Q: Which surface does this nanobody cover on its target, the OmpA-like domain of the sodium-type flagellar protein MotY from Vibrio parahaemolyticus?

Target: YSFEDIAFTILHYERQGDQLTKASKKRLAQIADYVRHNQDIDLVLVATYTDSTDGKSESQSLSERRAESLRTYFESLGLPEDRIQVQGYGKRRPIADNGTPIGKDKNRRVVISLGRTQ

Starting nanobody: EVQLVESGGGLVQPGGSLRLSCAASGFTIRGYHVIGWVRRAPGKGEELVAYAIAGLRFTWYADSVKGRFTISADISKNTAYLQMNSLRVEDTAVYYCARIKRLYGPRGEYDYWGQGTLVTVSS

In silico complex, binder last:
Amino acid sequence: YSFEDIAFTILHYERQGDQLTKASKKRLAQIADYVRHNQDIDLVLVATYTDSTDGKSESQSLSERRAESLRTYFESLGLPEDRIQVQGYGKRRPIADNGTPIGKDKNRRVVISLGRTQ
Amino acid sequence: EVQLVESGGGLVQPGGSLRLSCAASGFTIRGYHVIGWVRRAPGKGEELVAYAIAGLRFTWYADSVKGRFTISADISKNTAYLQMNSLRVEDTAVYYCARIKRLYGPRGEYDYWGQGTLVTVSS
């Protein structure tokens, strides 16, 4: 993988439960492998989002829990804690129509951004 | 040594605007540091109102200020700014520029703070 291929990635959650899709779990493992083998990665930014199913407070709490789970995952790869930043957005900034199941699937996501030393 | 020096506070009427500055030294604000603005008002504790990560062009705003405040930076001057528009009485606080070591939802763990600059919004 080139840096450009992996520096900005969107992952998706399953409709039921609290799990990333199988494809997204595989992609997360690829990002983790890249980060482990590339010491010039200065930052991993994780932004998490929900669909509109729950209220604002519940959606915010869910996205924060998901964000912290991913922080723990990246910390286990040996990155210093100040190189991993997470932010839960709850149901803010939808990218698709929450009025449809397919739109909700797209909104239930994680955006992972990598920064590197130039 | 890392230093953050705020300026631009003052007295302003409701609906008015102020621009706060945060001059940084001892590190560059370009890159992947998290630079934010925190405010403290009597009886309310601290509130992280905005932050940015310049290297990712990433910004975040608390719901209390979203649409009214804008964080920006001048890399050549190593200075961050907070443009505060449509000010309300409840925005009255001491505003601190901070470098954030770790974010926790709408809060942060800070490793460096400025001295603060007072913003008073009153008739």
């Amino acid at each position: 993988y080139s840096f450009e291929d992996i520096a900005f990635t969107i992952l998706h959650y399953e409709r039921q439960g609290d799990q990333l899709t199988k494809a997204s779990k595989k992609r997360l493992a690829q990002i983790a492998d890249y980060v482990r083998h590339n010491q010039d990665i200065d930052l991993v930014l994780v932004a998490t989002y929900t669909d509109s199913t729950d209220g604002k407070s519940e959606s915010q709490s869910l996205s924060e829990r998901r964000a912290e789970s991913l922080r723990t995952y990246f910390e286990s790869l040996g990155l210093p804690e100040d190189r991993i930043q997470v932010q839960g957005y709850g149901k803010r900034r939808p990218i698709a129509d929450n009025g449809t199941p397919i739109g909700k699937d797209k909104n239930r996501r994680v955006v992972i951004s990598l920064g590197r030393t130039q | 040594e890392v230093q953050l020096v705020e300026s631009g506070g003052g007295l302003v009427q409701p609906g008015g605007s102020l621009r706060l500055s945060c001059a940084a030294s001892g590190f560059t604000i370009r890159g992947y540091h998290v630079i934010g603005w925190v405010r403290r008002a009597p009886g309310k504790g601290e509130e992280l109102v905005a932050y940015a990560i310049a290297g990712l062009r990433f910004t975040w705003y608390a719901d209390s200020v979203k649409g009214r405040f804008t964080i920006s930076a001048d890399i050549s001057k190593n200075t961050a700014y907070l443009q505060m528009n449509s000010l309300r009485v409840e925005d009255t606080a001491v505003y601190y520029c901070a470098r954030i070591k770790r974010l926790y939802g709408p809060r942060g763990e800070y490793d460096y703070w400025g001295q603060g600059t007072l913003v008073t919004v009153s008739s």

A: It lies across strands bearing the target's L43, L45, Q85 and Q87, reaching nearby loops and a charged helix. Numbering is sequential along each chain. All structures and binding changes here are computed predictions rather than measurements.

Q: The first variant changes A to L at position 52, L to F at 56 and L to F at 103. A52 has no stable contact, L56 rests on target L43, L45 and S113, and L103's backbone bonds to target R71 and Q85. Does it gain binding?

A: No, predicted binding falls sharply. No reliable pose emerges, so crowding by the larger side chains is only a guess.

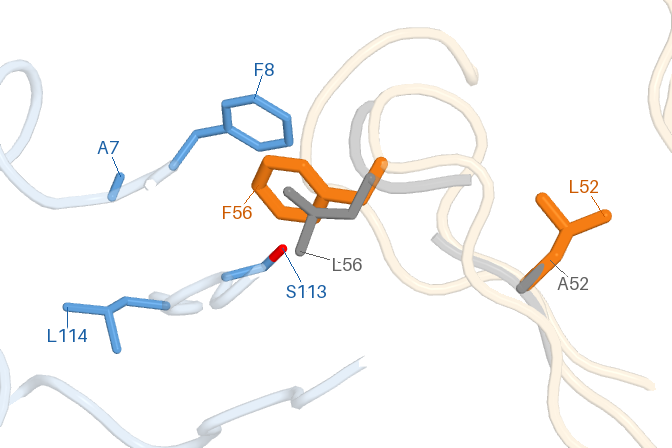
L to F at 56 and A to L at 52 near target A7, F8, S113 and L114, with the parent overlaid, old side chains gray, new ones orange and target residues blue. Dashes in these pictures mark polar contacts in a single prediction; the text follows the consensus of the predictions, so the two can differ.

Q: How would you classify A to I at 52, L to F at 56, F to L at 58 and L to I at 103? F58 lies against target L45 and Y89.

A: Neutral in the model, so the parent stays. F56 extends to target L114 and G115, and I103 keeps the backbone bonds, but L58 only grazes its partners and binder D63 loses its salt bridge to target R92. Gains and losses may cancel.

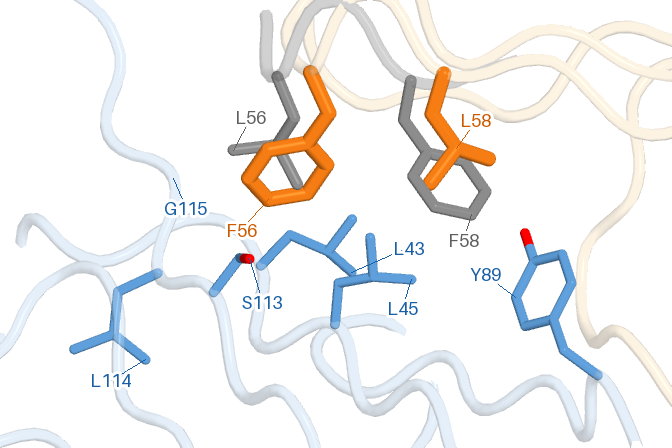
L to F at 56 and F to L at 58, with target L43, L45, Y89 and L114.

Q: Take Y to L at 32, L to N at 56, T to K at 59 and K to Y at 101. Y32 covers target L43, G115 and R116, T59 brushes target Y89 and R93, and K101's backbone bonds to target Q85. Is binding weaker?

A: Yes, it is predicted to be much weaker, with no dependable pose. Losing an aromatic ring and a hydrophobic side chain around target L43 may contribute.

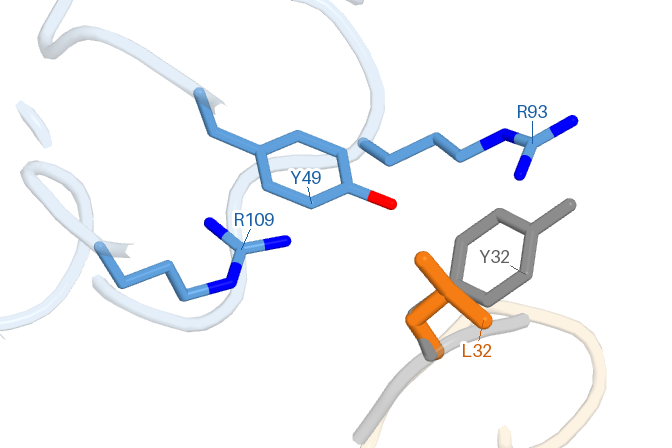
Y to L at 32, parent overlaid, with target Y49, R93 and R109.

Q: Is there a gain from L to F at 56, L to I at 103 and P to D at 106? P106 grazes target E64.

A: No, a large predicted loss, and the pose is uncertain. The first two substitutions are tolerated in the neutral variant, so suspicion falls on aspartate, which target E64 could repel.

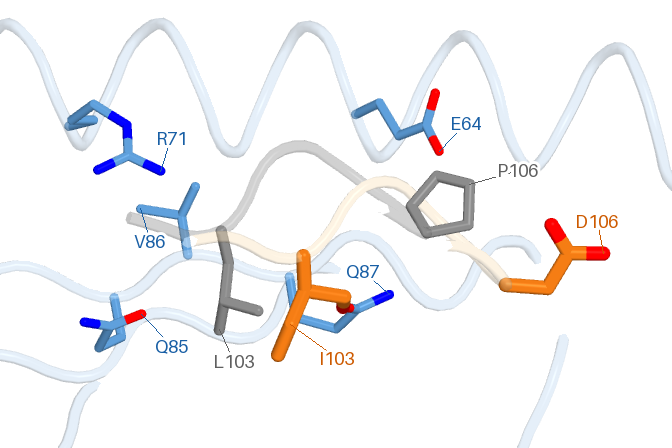
L to I at 103 and P to D at 106, with target E64, R71 and Q85.

Q: Classify Y to N at 32, F to Y at 58, R to T at 102 and P to Y at 106. R102 lies against target R71 and forms salt bridges with target E75 and E81.

A: Strongly affinity-reducing, by prediction. Contacts cannot be assigned, but removing Y32's ring and R102's charge plausibly weakens separate parts of the interface.

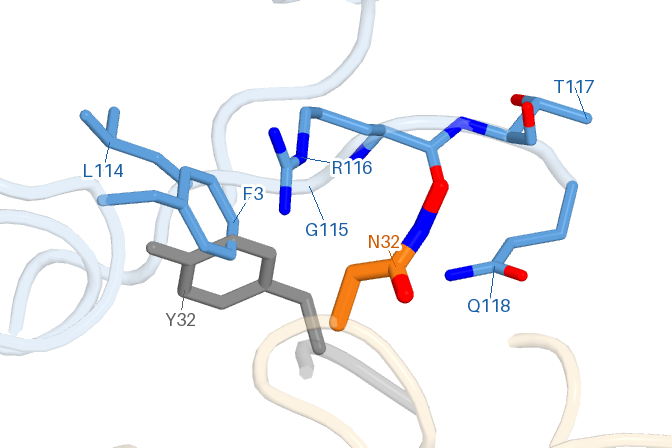
Y to N at 32, parent overlaid, with target L114, G115 and R116.

Q: Does binding weaken with V to P at 34, L to I at 103 and Y to S at 104? V34 touches target Q85, while Y104 skims target E68 and R71.

A: No, it is predicted to be far stronger, and this becomes the parent. The substituted positions keep their contacts, while binder R102 trades target E75 for E68 and binder D63 settles against target R92. These shifts hardly explain the gain. Proline and branched isoleucine might steady the loops, but no substitution is isolated.

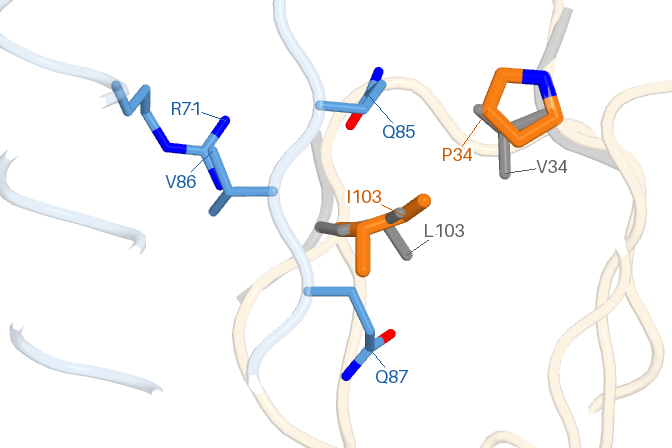
L to I at 103 and V to P at 34, with target R71, Q85 and Q87.

Q: Do F to L at 58, I to R at 103 and G to S at 105 improve this parent? F58 contacts target L45, I103 holds target R71 and Q85, and G105 brushes target E64 and Q87.

A: No, computed binding drops steeply, without a trustworthy pose. Arginine might be repelled by target R71, or the loop may need glycine's flexibility.

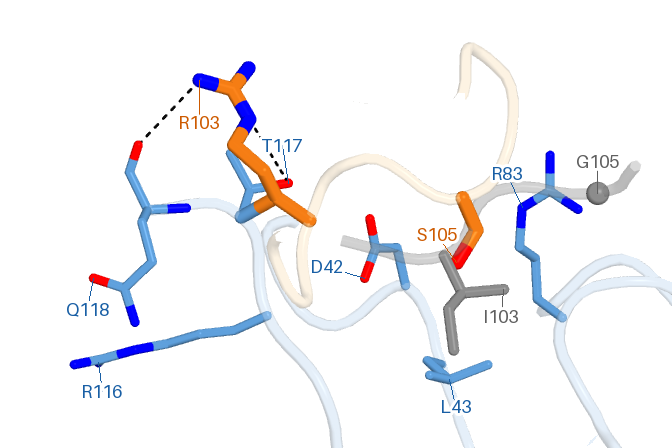
I to R at 103 and G to S at 105, parent overlaid, with target D42, L43 and R83.

Q: Where do you place H to K at 33, A to I at 52 and L to F at 56? Only L56 has steady partners, target L43 and L45.

A: Slightly affinity-enhancing in the model, and all three carry forward. F56 adds target S113, L114 and G115, and binder T59 gains backbone bonds to target Y89 and R93. The broader ring probably helps, although K33 and I52, still without steady contacts, could act indirectly.

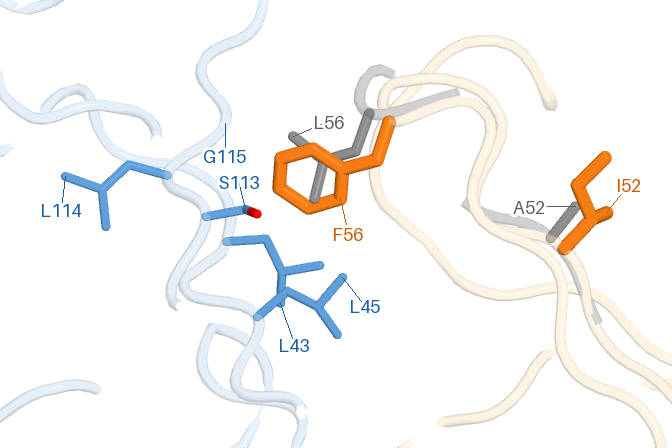
L to F at 56 and A to I at 52, with target L43, L45 and S113 to G115.

Q: Consider R to S at 57, F to A at 58, S to Y at 104 and R to G at 107. Neither arginine has a lasting contact, F58 meets target L45 and Y89, and S104 skims target E68 and R71. Is this weaker?

A: No, expected binding is about unchanged, and the parent stays. A58 hardly reaches target L45, but binder G105 gains a backbone bond to target Q87. The ring at 58 seems dispensable here.

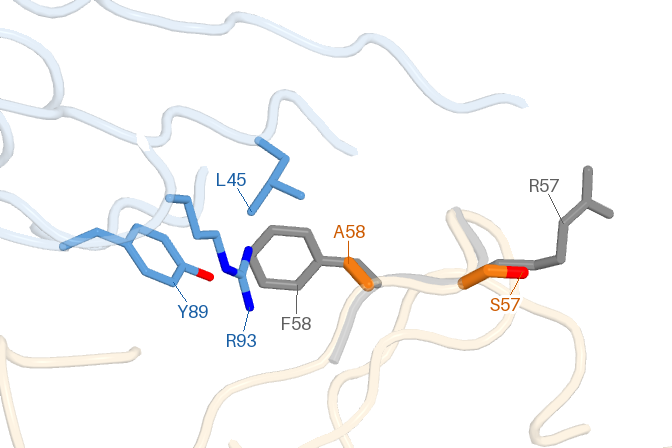
F to A at 58 and R to S at 57, with target L45, Y89 and R93.

Q: Does binding rise with F to L at 56, F to I at 58 and P to Y at 106? Both rings touch target L45, and P106 still grazes target E64.

A: No, the prediction is neutral, so none is kept. L56 retreats to target L43 and L45, and I58 loses target Y89. Y106 reaching target Q60 and G105 bonding to target Q87 may compensate.

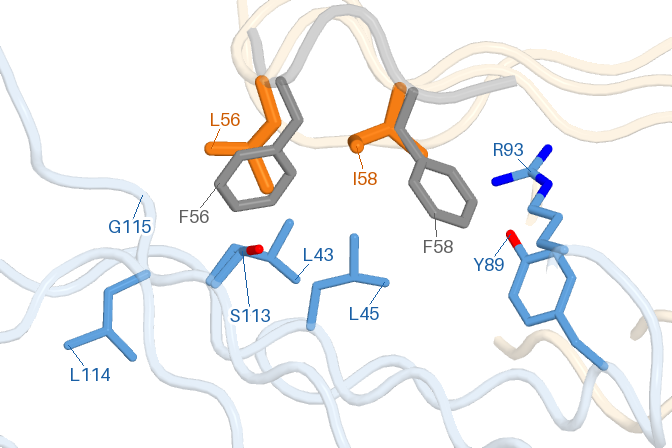
F to L at 56 and F to I at 58, with target L43, L45, Y89 and S113.

Q: Classify A to V at 54, F to L at 58, P to S at 106 and R to G at 107. Only F58 makes firm contact, with target L45 and Y89.

A: Mildly affinity-enhancing as modelled, making it the parent. None of the new residues grips the target, and binder G105 again bonds to target Q87. A more flexible CDR3 loop might help, but neutral variants share that bond, so the cause is unclear.

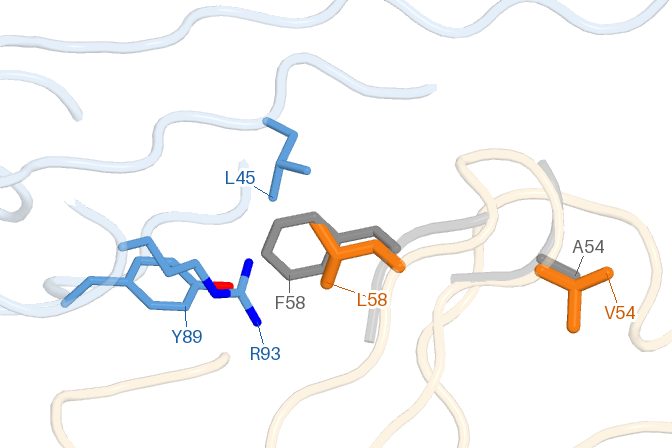
F to L at 58 and A to V at 54, with target L45, Y89 and R93.

Q: Do I to F at 53, L to F at 58 and G to Y at 105 weaken it? I53 touches target L43, L58 grazes target L45 and Y89, and G105 has that backbone bond.

A: Yes, greatly, according to the prediction, and no pose is convincing. Earlier parents accommodate F58, so bulk at 53 or 105 is the likelier problem.

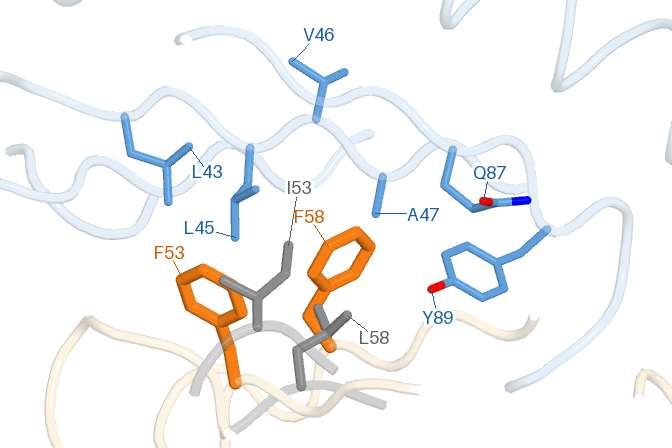
L to F at 58 and I to F at 53, with target L43, L45, Q87 and Y89.

Q: Is P to A at 34, F to L at 56 and S to Y at 104 a gain-of-binding variant? P34 contacts target Q85, F56 spans the patch around target L43, and S104 brushes target E68.

A: No, modelled binding is far worse and the pose unresolved. L56 and Y104 each appear in neutral variants, which points tentatively to alanine at 34, or to the combination.

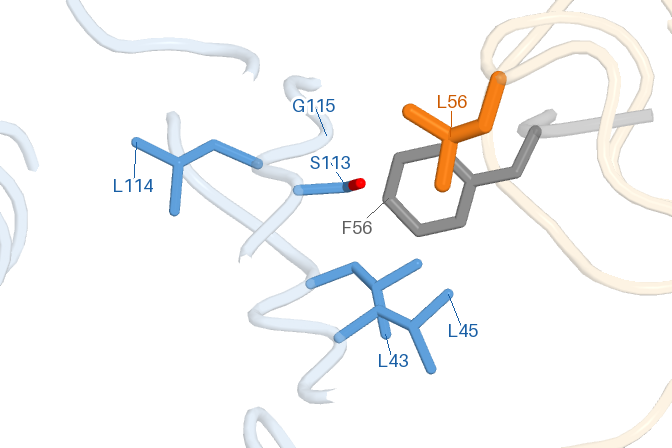
F to L at 56, with target L43, L45 and S113 to G115.

Q: How would you classify Y to L at 51, F to N at 56, R to W at 102 and I to S at 103? On the target, Y51 bonds to Q87, F56 covers L43 and L45, R102 pairs with E68 and E75, and I103 holds R71 and Q85.

A: Severely affinity-reducing in the prediction, with no credible pose. Hydrogen bonding, hydrophobic cover and salt bridges probably suffer together.

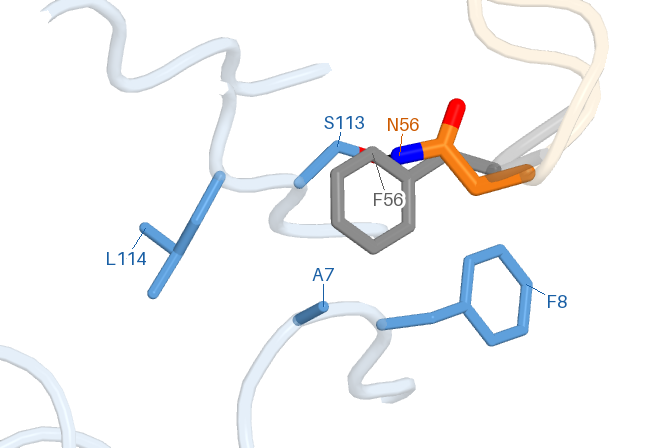
F to N at 56, parent overlaid, with target A7, F8, S113 and L114.

Q: Which design is best overall?

A: The current parent, predicted to bind far better than the start through a confidently modelled interface. It carries K33, P34, I52, V54, F56, L58, I103, S104, S106 and G107.

Its sequence: EVQLVESGGGLVQPGGSLRLSCAASGFTIRGYKPIGWVRRAPGKGEELVAYIIVGFRLTWYADSVKGRFTISADISKNTAYLQMNSLRVEDTAVYYCARIKRISGSGGEYDYWGQGTLVTVSS

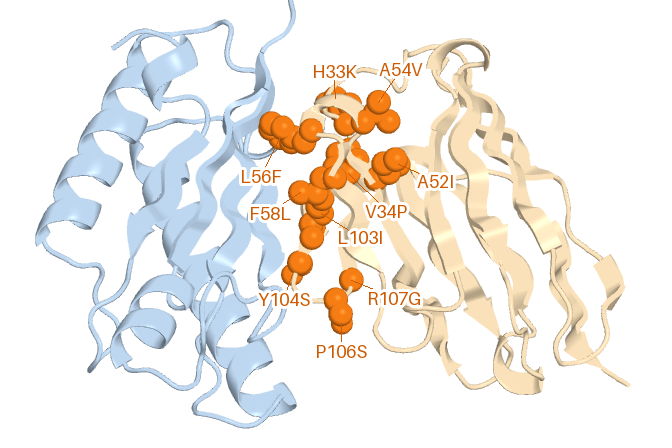
The final complex, with the target pale blue, the binder pale orange and substituted side chains as orange spheres.

Q: What does this target want from a binder?

A: The predictions favor hydrophobic cover around target L43 and L45, supplied by binder Y32, I53 and preferably F56. They favor P34 and I103 against target Q85, and hydrogen bonds to target Q87 from Y51, W60 and G105's backbone. Complementary charges complete the interface: binder D63 with target K56 and R92, binder K101 with target E81, and binder R102 with target E68 and E75.

Binder position 58 tolerates smaller nonpolar residues. The predictions disfavor variants that remove Y32 or R102, put asparagine at 56, enlarge G105, place aspartate at 106, or depart from leucine or isoleucine at 103. Because these substitutions come in groups, each warning remains an inference.